Client: The target is small ribosomal subunit protein uS8 from Candidatus Woesebacteria.

Target sequence: MSYSNYHIGDTLIRIKNACLAGYDEVKVTNTKSVRSVLDVLKREGFVESVSGVKNEIEVKLKRKKGSLGINDIILVSTPGRRIYIANSDVKSRHGIATLILSTPKGMKSGREAIKLGLGGELIAEVT

Starting binder sequence: SPLKYYLDQLAEYAEKRPPDIKAMKDLVAFLKFKAEELDEEELKEFKKELKEAIKEIKKIGKRKGLENDPDFKEIIKELEKFLKELENQ

The predicted pose of the binder on its target:
């Protein structure tokens, strides 16, 4: 696997590193898949805003009680090893981490997938 | 191929006690959806992997006495139809 071909993974690592460094903003590659992951992070309260055009997206991270809400991001699926989880497994994992899933209805959080009765490819776990 | 682990997980759902038929059906549909993303080389590899997965899942069904279970038979039929469609491309 080339890191240049896995923009979702690269984006999530950059966000994790920005959070660890205490930065409010991070620049990431502008792709359709990256935007879909960022939209999930925004809906789940980790990202305040997403802006930018052409080559880069500027991501503003959301603070809760004066601190950033992300403590860790664990990448689960990679381009060479894609891990599926059924809706029942999403339910059993729900609560500790916010799950990011690629589903037939688009990129969804674990919370959203449960509501829709869906499983999908487990992209990452956000804590 | 990048979808091999989905096939492994399909077998894992078949091995559950009881087999997770709904997860298997949902995963088969998900596989069909994701197979459209494969390039020509990945698709060749996936076809071989799918053929082997069907054989393995049939063995699981036989060992568990599920050869005549309607849901299990439908899953096998769907997988075989899927493989045939891929081979005709």
């Amino acid at each position: 696997m080339s890191y240049s071909n896995y923009h979702i993974g690269d984006t999530l690592i950059r966000i994790k590193n920005a959070c660890l460094a205490g930065y409010d903003e991070v620049k990431v590659t502008n792709t359709k898949s990256v935007r879909s992951v960022l939209d999930v992070l925004k809906r789940e309260g980790f990202v305040e805003s997403v802006s930018g055009v052409k080559n880069e997206i500027e991501v503003k991270l959301k603070r809760k009680k004066g601190s950033l809400g992300i403590n860790d991001i664990i990448l689960v699926s990679t381009p060479g090893r894609r891990i599926y989880i059924a809706n029942s497994d999403v339910k059993s994992r729900h609560g500790i981490a916010t799950l990011i899933l690629s589903t037939p209805k688009g990129m969804k959080s674990g919370r959203e997938a449960i509501k829709l009765g869906l499983g999908g490819e487990l992209i990452a776990e956000v804590t | 191929s990048p979808l091999k682990y989905y096939l492994d997980q399909l077998a894992e759902y078949a091995e559950k006690r009881p087999p997770d038929i709904k997860a298997m059906k949902d995963l088969v549909a998900f596989l069909k959806f994701k197979a459209e993303e494969l390039d020509e080389e990945e698709l060749k590899e996936f076809k071989k992997e799918l053929k082997e997965a069907i054989k393995e899942i049939k063995k699981i069904g036989k060992r568990k006495g599920l050869e005549n279970d309607p849901d299990f038979k439908e899953i096998i039929k769907e997988l075989e139809k899927f493989l045939k469609e891929l081979e005709n491309q």

Consultant: The structures and binding effects we discuss may be plausible, but all are computed rather than measured.

Client: Is the L27E+F33L variant predicted to hold on to the target more tightly than the starting design?

Consultant: Seemingly not; its grip loosens sharply, and no reliable complex emerges. In the parent, both residues sit in helix 2, L27 against target Y84 and F33 against target P104. Putting a charge at one hydrophobic contact and shrinking the other could each hurt, but their effects can't be separated here.

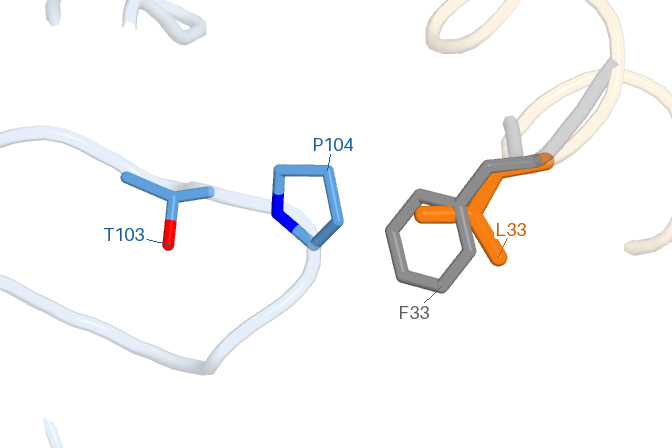
F33L near target T103 and P104, with the variant laid onto the parent's pose, the old side chain gray, the new one orange and target residues blue. Only one of the repeated predictions is pictured each time, with dashes for its possible hydrogen bonds; a bond that most other predictions lack is treated as absent in the text.

Client: In the computational model, does D26I+F33W tighten or loosen the complex?

Consultant: It loosens it greatly, again leaving the binder's placement uncertain. The parent's D26, in helix 2, only grazes target Y84. Isoleucine removes its charge, while tryptophan needs more room beside target P104 than F33 does. Either could be responsible.

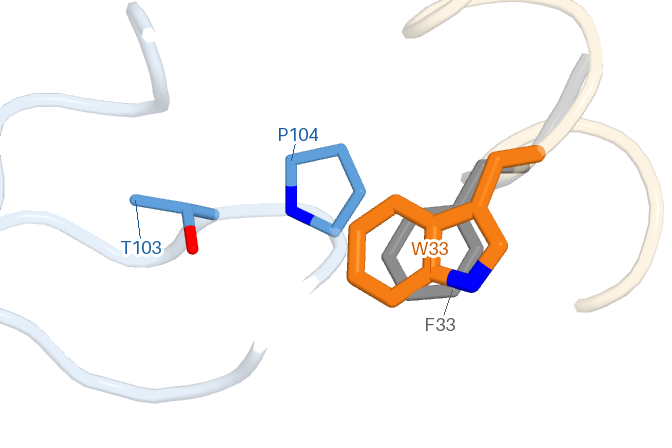
F33W beside target T103 and P104.

Client: Is predicted binding worse or better with Y13W?

Consultant: Worse. Y13, in helix 1, lies against target Y84 and hydrogen-bonds to target D89 and the backbone of A86. Tryptophan is bulkier and lacks the hydroxyl, so it probably suits this partly polar spot less well, though its placement is too uncertain to show how.

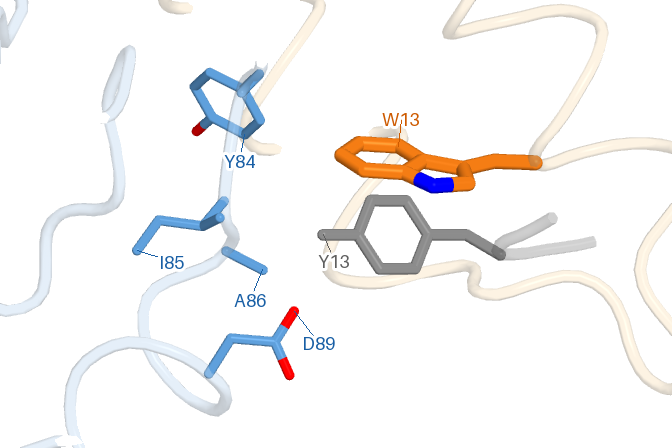
Y13W among target Y84, I85, A86 and D89.

Client: How should the L27F variant rank against the parent in predicted binding?

Consultant: About level. Phenylalanine rests against target Y84 just as leucine does, suggesting that either nonpolar side chain serves. Binder Y5 also picks up target I83, without an evident benefit. The starting design remains the parent.

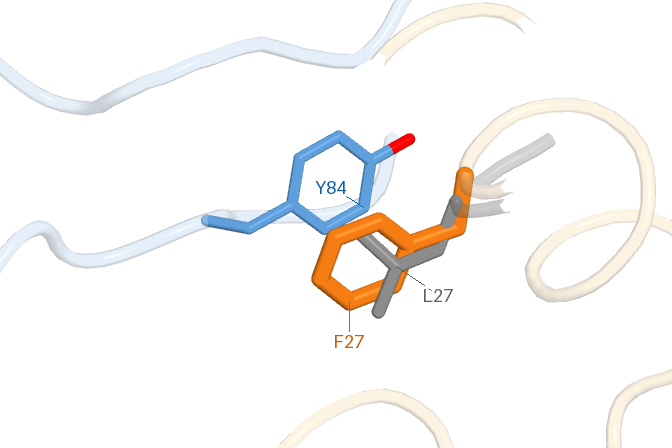
L27F next to target Y84.

Client: Is the L7P variant expected to be a poorer binder than the parent?

Consultant: No, a far better one, and it becomes the parent. Neither leucine nor proline at this helix 1 position keeps contact with the target. The gains lie nearby: binder P2 forms a backbone-to-backbone hydrogen bond with target R82, L3 settles against that arginine, and Y5 reaches target I83. Proline restricts the backbone and cannot donate a helical hydrogen bond, so it may reshape the binder's N-terminus to fit this stretch.

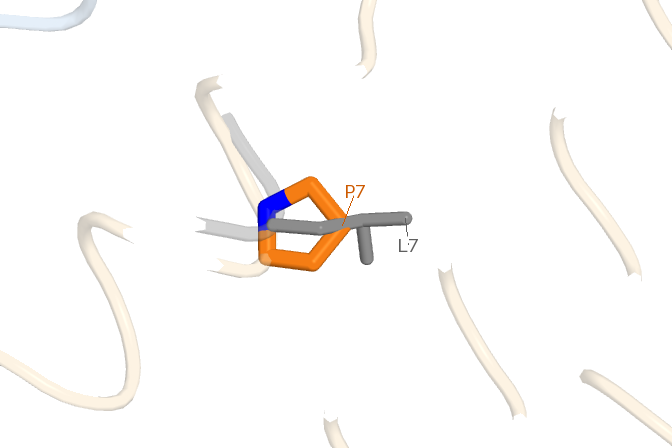
L7P, with no target residue close enough to be drawn.

Client: Does the D39N variant hold on more tightly in the model?

Consultant: Seemingly not; its grip stays similar. This loop position has no lasting contact with the target as aspartate or asparagine, so its charge appears to matter little. We keep D39.

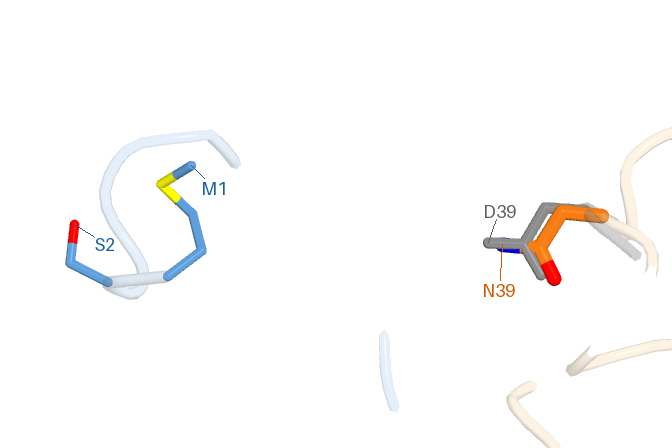
D39N with target M1 and S2.

Client: Does D26E tighten or loosen the modelled complex?

Consultant: It loosens it considerably. D26 brushes target Y84 and G117, whereas the longer glutamate hydrogen-bonds to the backbone of target N87. Meanwhile, binder P2 and L3 lose target R82, and Y5 loses target I83. The extra length may shift the whole binder, trading its N-terminal fit for the new bond.

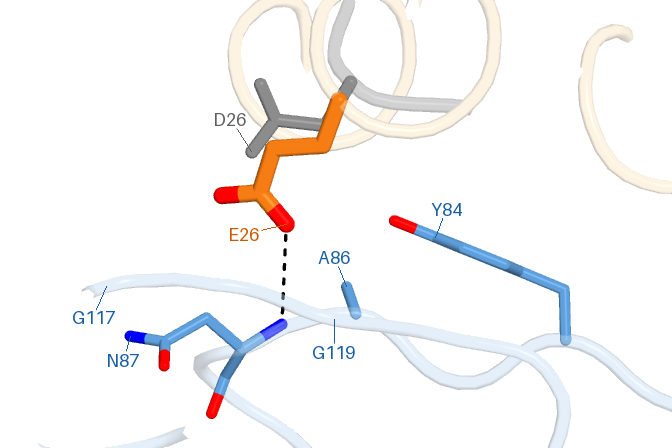
D26E amid target Y84, A86, N87, G117 and G119.

Client: Is binding predicted to be worse or better with Y5E?

Consultant: Much worse. Y5, in helix 1, lies against target R81 and I83, while glutamate only skims R81 and R82. Binder P2 and L3 also let go of R82, and Y13 loses its bond to the backbone of target A86. An acid might look attractive beside arginines, but the broad ring surface seems more useful here.

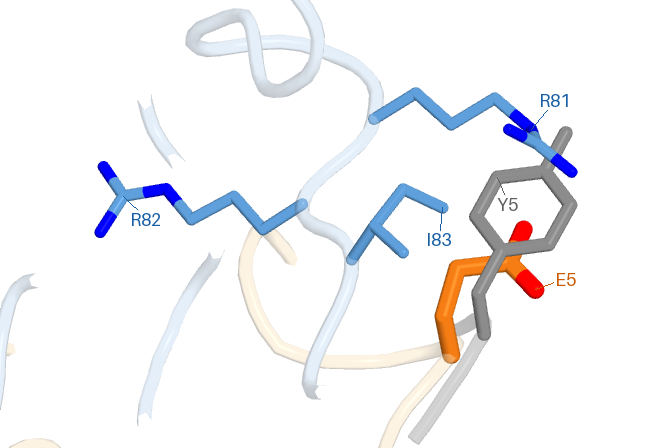
Y5E alongside target R81, R82 and I83.

Client: Where do the predictions rank the L27Y variant against the parent?

Consultant: Below it. Tyrosine still meets target Y84, binder F33 gains target T103, and binder E42 bonds to the backbone of target M1. However, P2 and L3 lose target R82, and Y5 loses target R81. Phenylalanine is tolerated here, albeit in the earlier parent, so the hydroxyl may be what disturbs the fit.

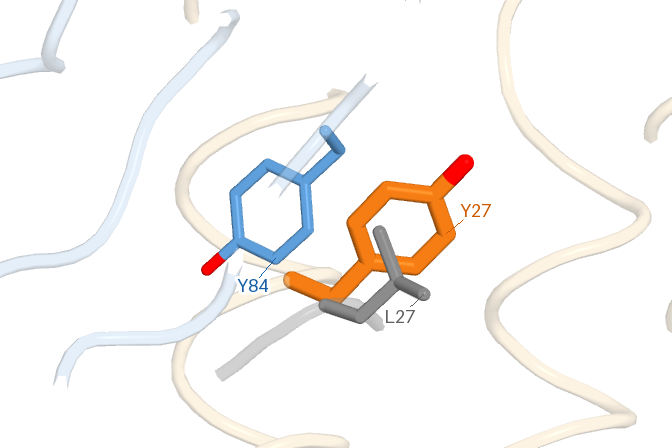
L27Y next to target Y84.

Client: Is the L38G variant a poorer binder in the model?

Consultant: Yes, a poorer one. Neither residue at this loop position makes sustained contact with the target, yet binder P2 loses its bond to target R82, and Y6 loses target I83. Leucine may help support the binder's own shape, but the contacts don't establish that.

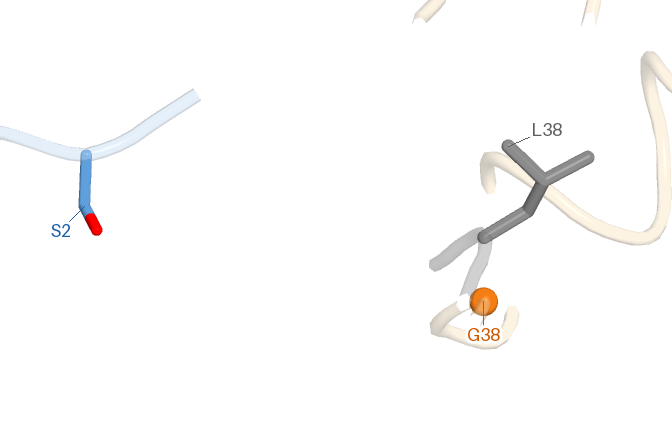
L38G with target S2.

Client: Does the D39L variant have a tighter predicted hold?

Consultant: Seemingly not; its grip is much the same. Leucine, like aspartate and asparagine, finds no regular partner on the target. This loop position appears indifferent to polarity, and the parent stays as it is.

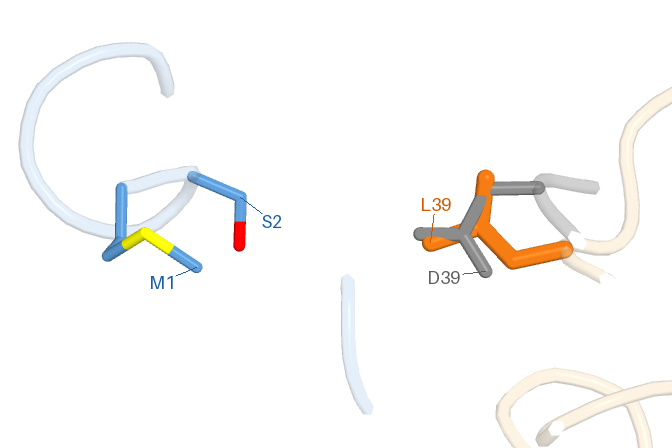
D39L with target M1 and S2.

Client: In the model, does E42K tighten or loosen the complex?

Consultant: Neither; it is essentially unchanged. E42, in helix 3, makes only glancing contact with target M1 and S2, which lysine gives up. Since even a charge reversal has little effect, that contact probably contributes little. We keep E42.

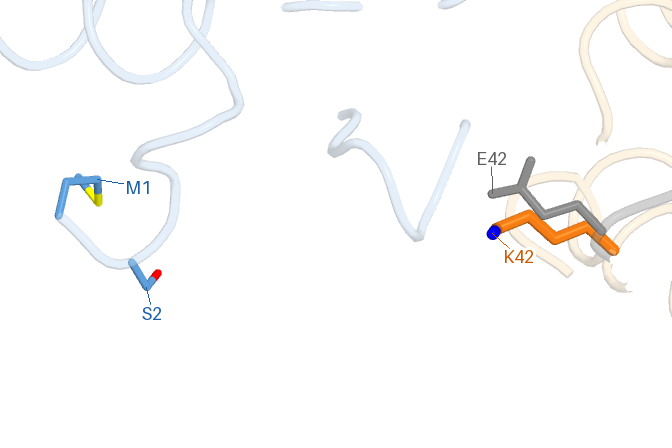
E42K near target M1 and S2.

Client: Is computed binding worse or better with Q9L?

Consultant: Far worse, with no dependable bound arrangement. Q9, in helix 1, both leans against target Y84 and hydrogen-bonds to its backbone. Leucine offers surface for packing but cannot make that bond, so it may leave a backbone group on the target's strand without a partner.

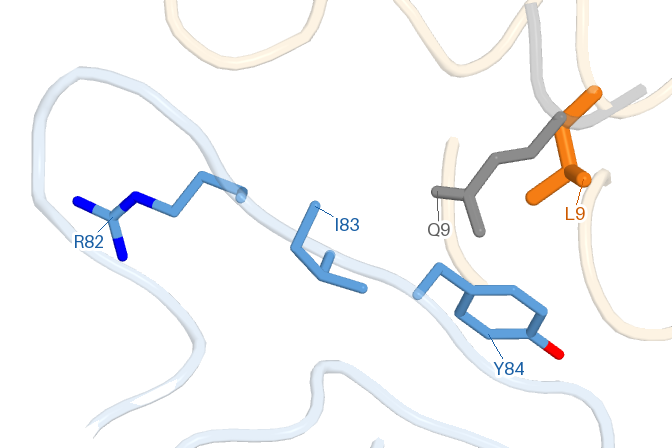
Q9L facing target R82, I83 and Y84.

Client: How should the D26W variant rank in predicted binding?

Consultant: Well below the parent, and the model cannot place it with confidence. Aspartate's light contact with target Y84 and G117 evidently doesn't mean there is space to fill. Together with the glutamate result, this suggests that larger side chains fit poorly here.

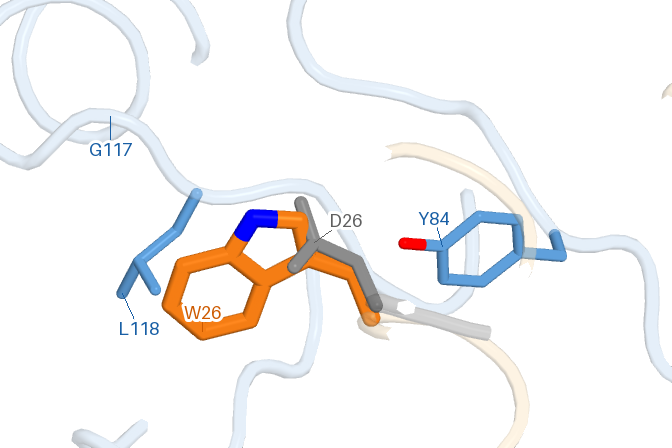
D26W near target Y84, G117 and L118, with the variant laid onto the parent's pose.

Client: Is the Y6L+L38Y variant predicted to be a poorer binder than the parent?

Consultant: Yes, poorer. Y6, in helix 1, spans target R82, I83 and Y84, and leucine keeps R82 and Y84 but misses I83. Position 38 still doesn't engage the target. Binder F33 gains target T103, while P2 and L3 lose R82. The smaller side chain at 6 is a plausible cause, but replacing L38 also hurts in the glycine variant, so the blame is unclear.

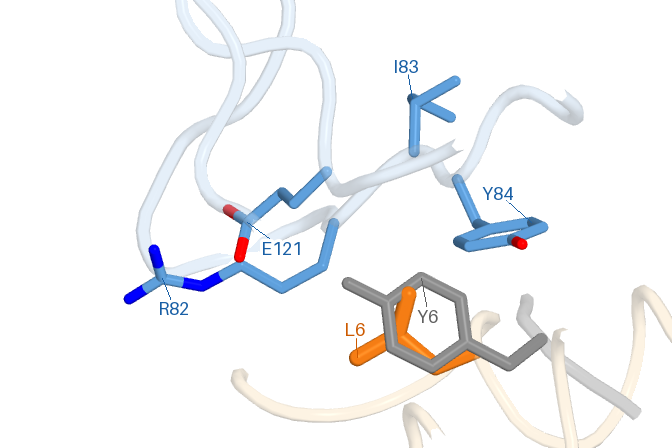
Y6L beside target R82, I83, Y84 and E121.

Client: Does the F33M+I60V variant hold on more tightly in the predictions?

Consultant: Seemingly yes, and both substitutions go into the parent. Methionine keeps phenylalanine's contact with target P104, and its flexible chain may adapt better to that ring. Position 60, in helix 3, stays clear of the target either way. Binder K34 actually loses a salt bridge with target E121, so the contacts don't explain the gain, and neither substitution can be credited alone.

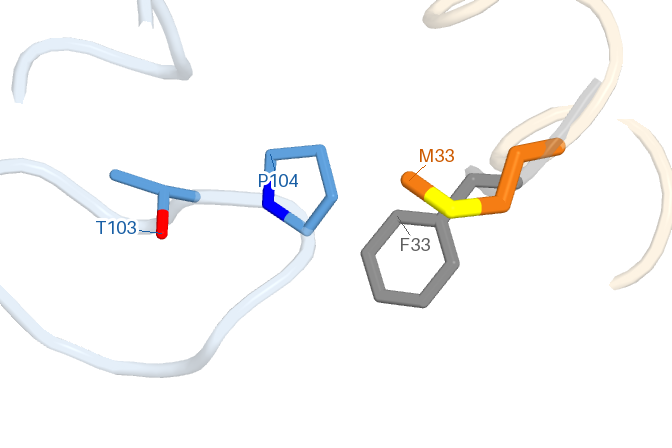
F33M beside target T103 and P104.

Client: Does Y13F tighten or loosen the computed complex?

Consultant: It loosens it. The ring still lies against target Y84 and A86, but without the hydroxyl it cannot bond to D89 or the A86 backbone. Binder L3 also loses target R82. With tryptophan faring worse too, this spot seems to prefer tyrosine's combination of ring size and polar tip.

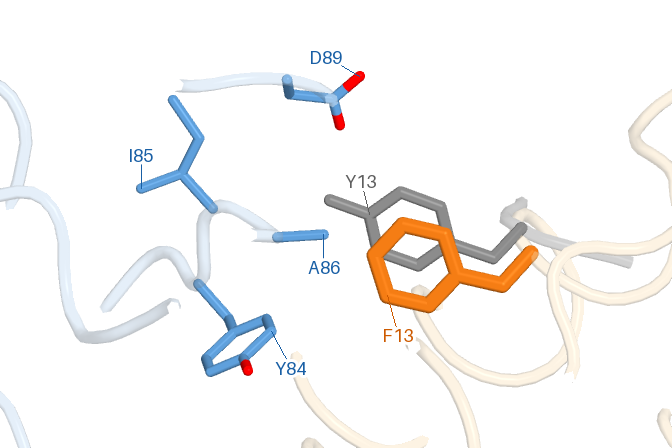
Y13F among target Y84, I85, A86 and D89.

Client: Is predicted binding worse or better with K16R?

Consultant: Better, so it is carried forward. Both residues form a salt bridge from this binder loop to target D89, and arginine's flat guanidinium group may pair with the carboxylate more favorably. Binder Y13 loses its hydrogen bonds to target A86 and D89, so those are evidently not indispensable once arginine is present.

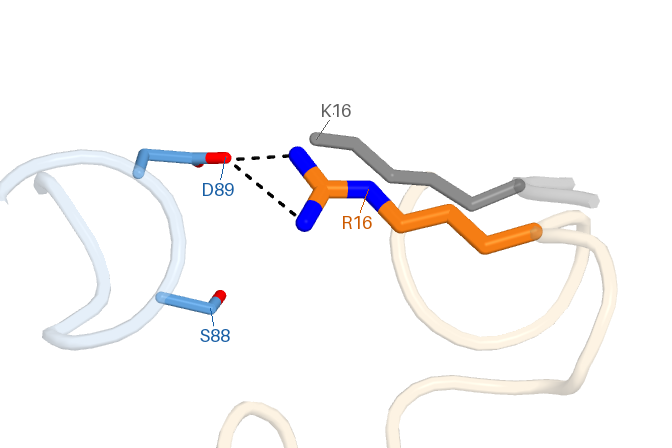
K16R near target S88 and D89.

Client: Which design comes out best overall?

Consultant: The one carrying L7P+K16R+F33M+I60V. It is predicted to bind far better than the starting design, with a confidently modelled interface.

Final binder sequence: SPLKYYPDQLAEYAERRPPDIKAMKDLVAFLKMKAEELDEEELKEFKKELKEAIKEIKKVGKRKGLENDPDFKEIIKELEKFLKELENQ

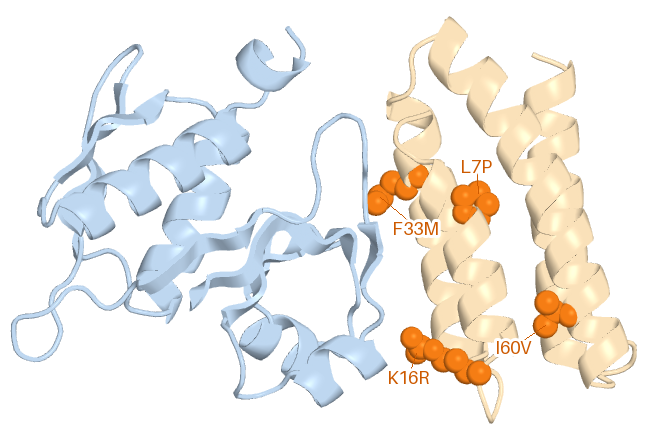
The whole final complex, with the target pale blue, the binder pale orange and the side chains that differ from the start as orange spheres.

Client: What does this target want from a binder?

Consultant: The predictions favor a binder that covers target Y84 and follows the stretch leading up to it. Binder Y6, Q9, Y13, L27 and F30 surround that tyrosine. Position 9 appears to need a side chain that can bond to the target's backbone, as glutamine does. Tyrosine is preferred at 13, and nonpolar leucine or phenylalanine suits 27. Aromatic Y5 covers target R81 and I83, while P7 seems to help P2 and L3 sit against target R82, an arrangement that breaks down in several weaker variants.

Beside this core, hydrophobic F30 and M33 cover target P104. At the edge, the predictions favor arginine at 16 opposite target D89. In the final model, binder D20 also hydrogen-bonds to target S88, and K22 to the backbone of target G117, though neither position is tested, nor is F30.

The predictions argue against enlarging D26, putting an acid at 5, making 9 nonpolar, adding a hydroxyl-bearing ring at 27, or replacing L38 with glycine. Positions 39 and 42 tolerate the changes tried, but gain nothing from them.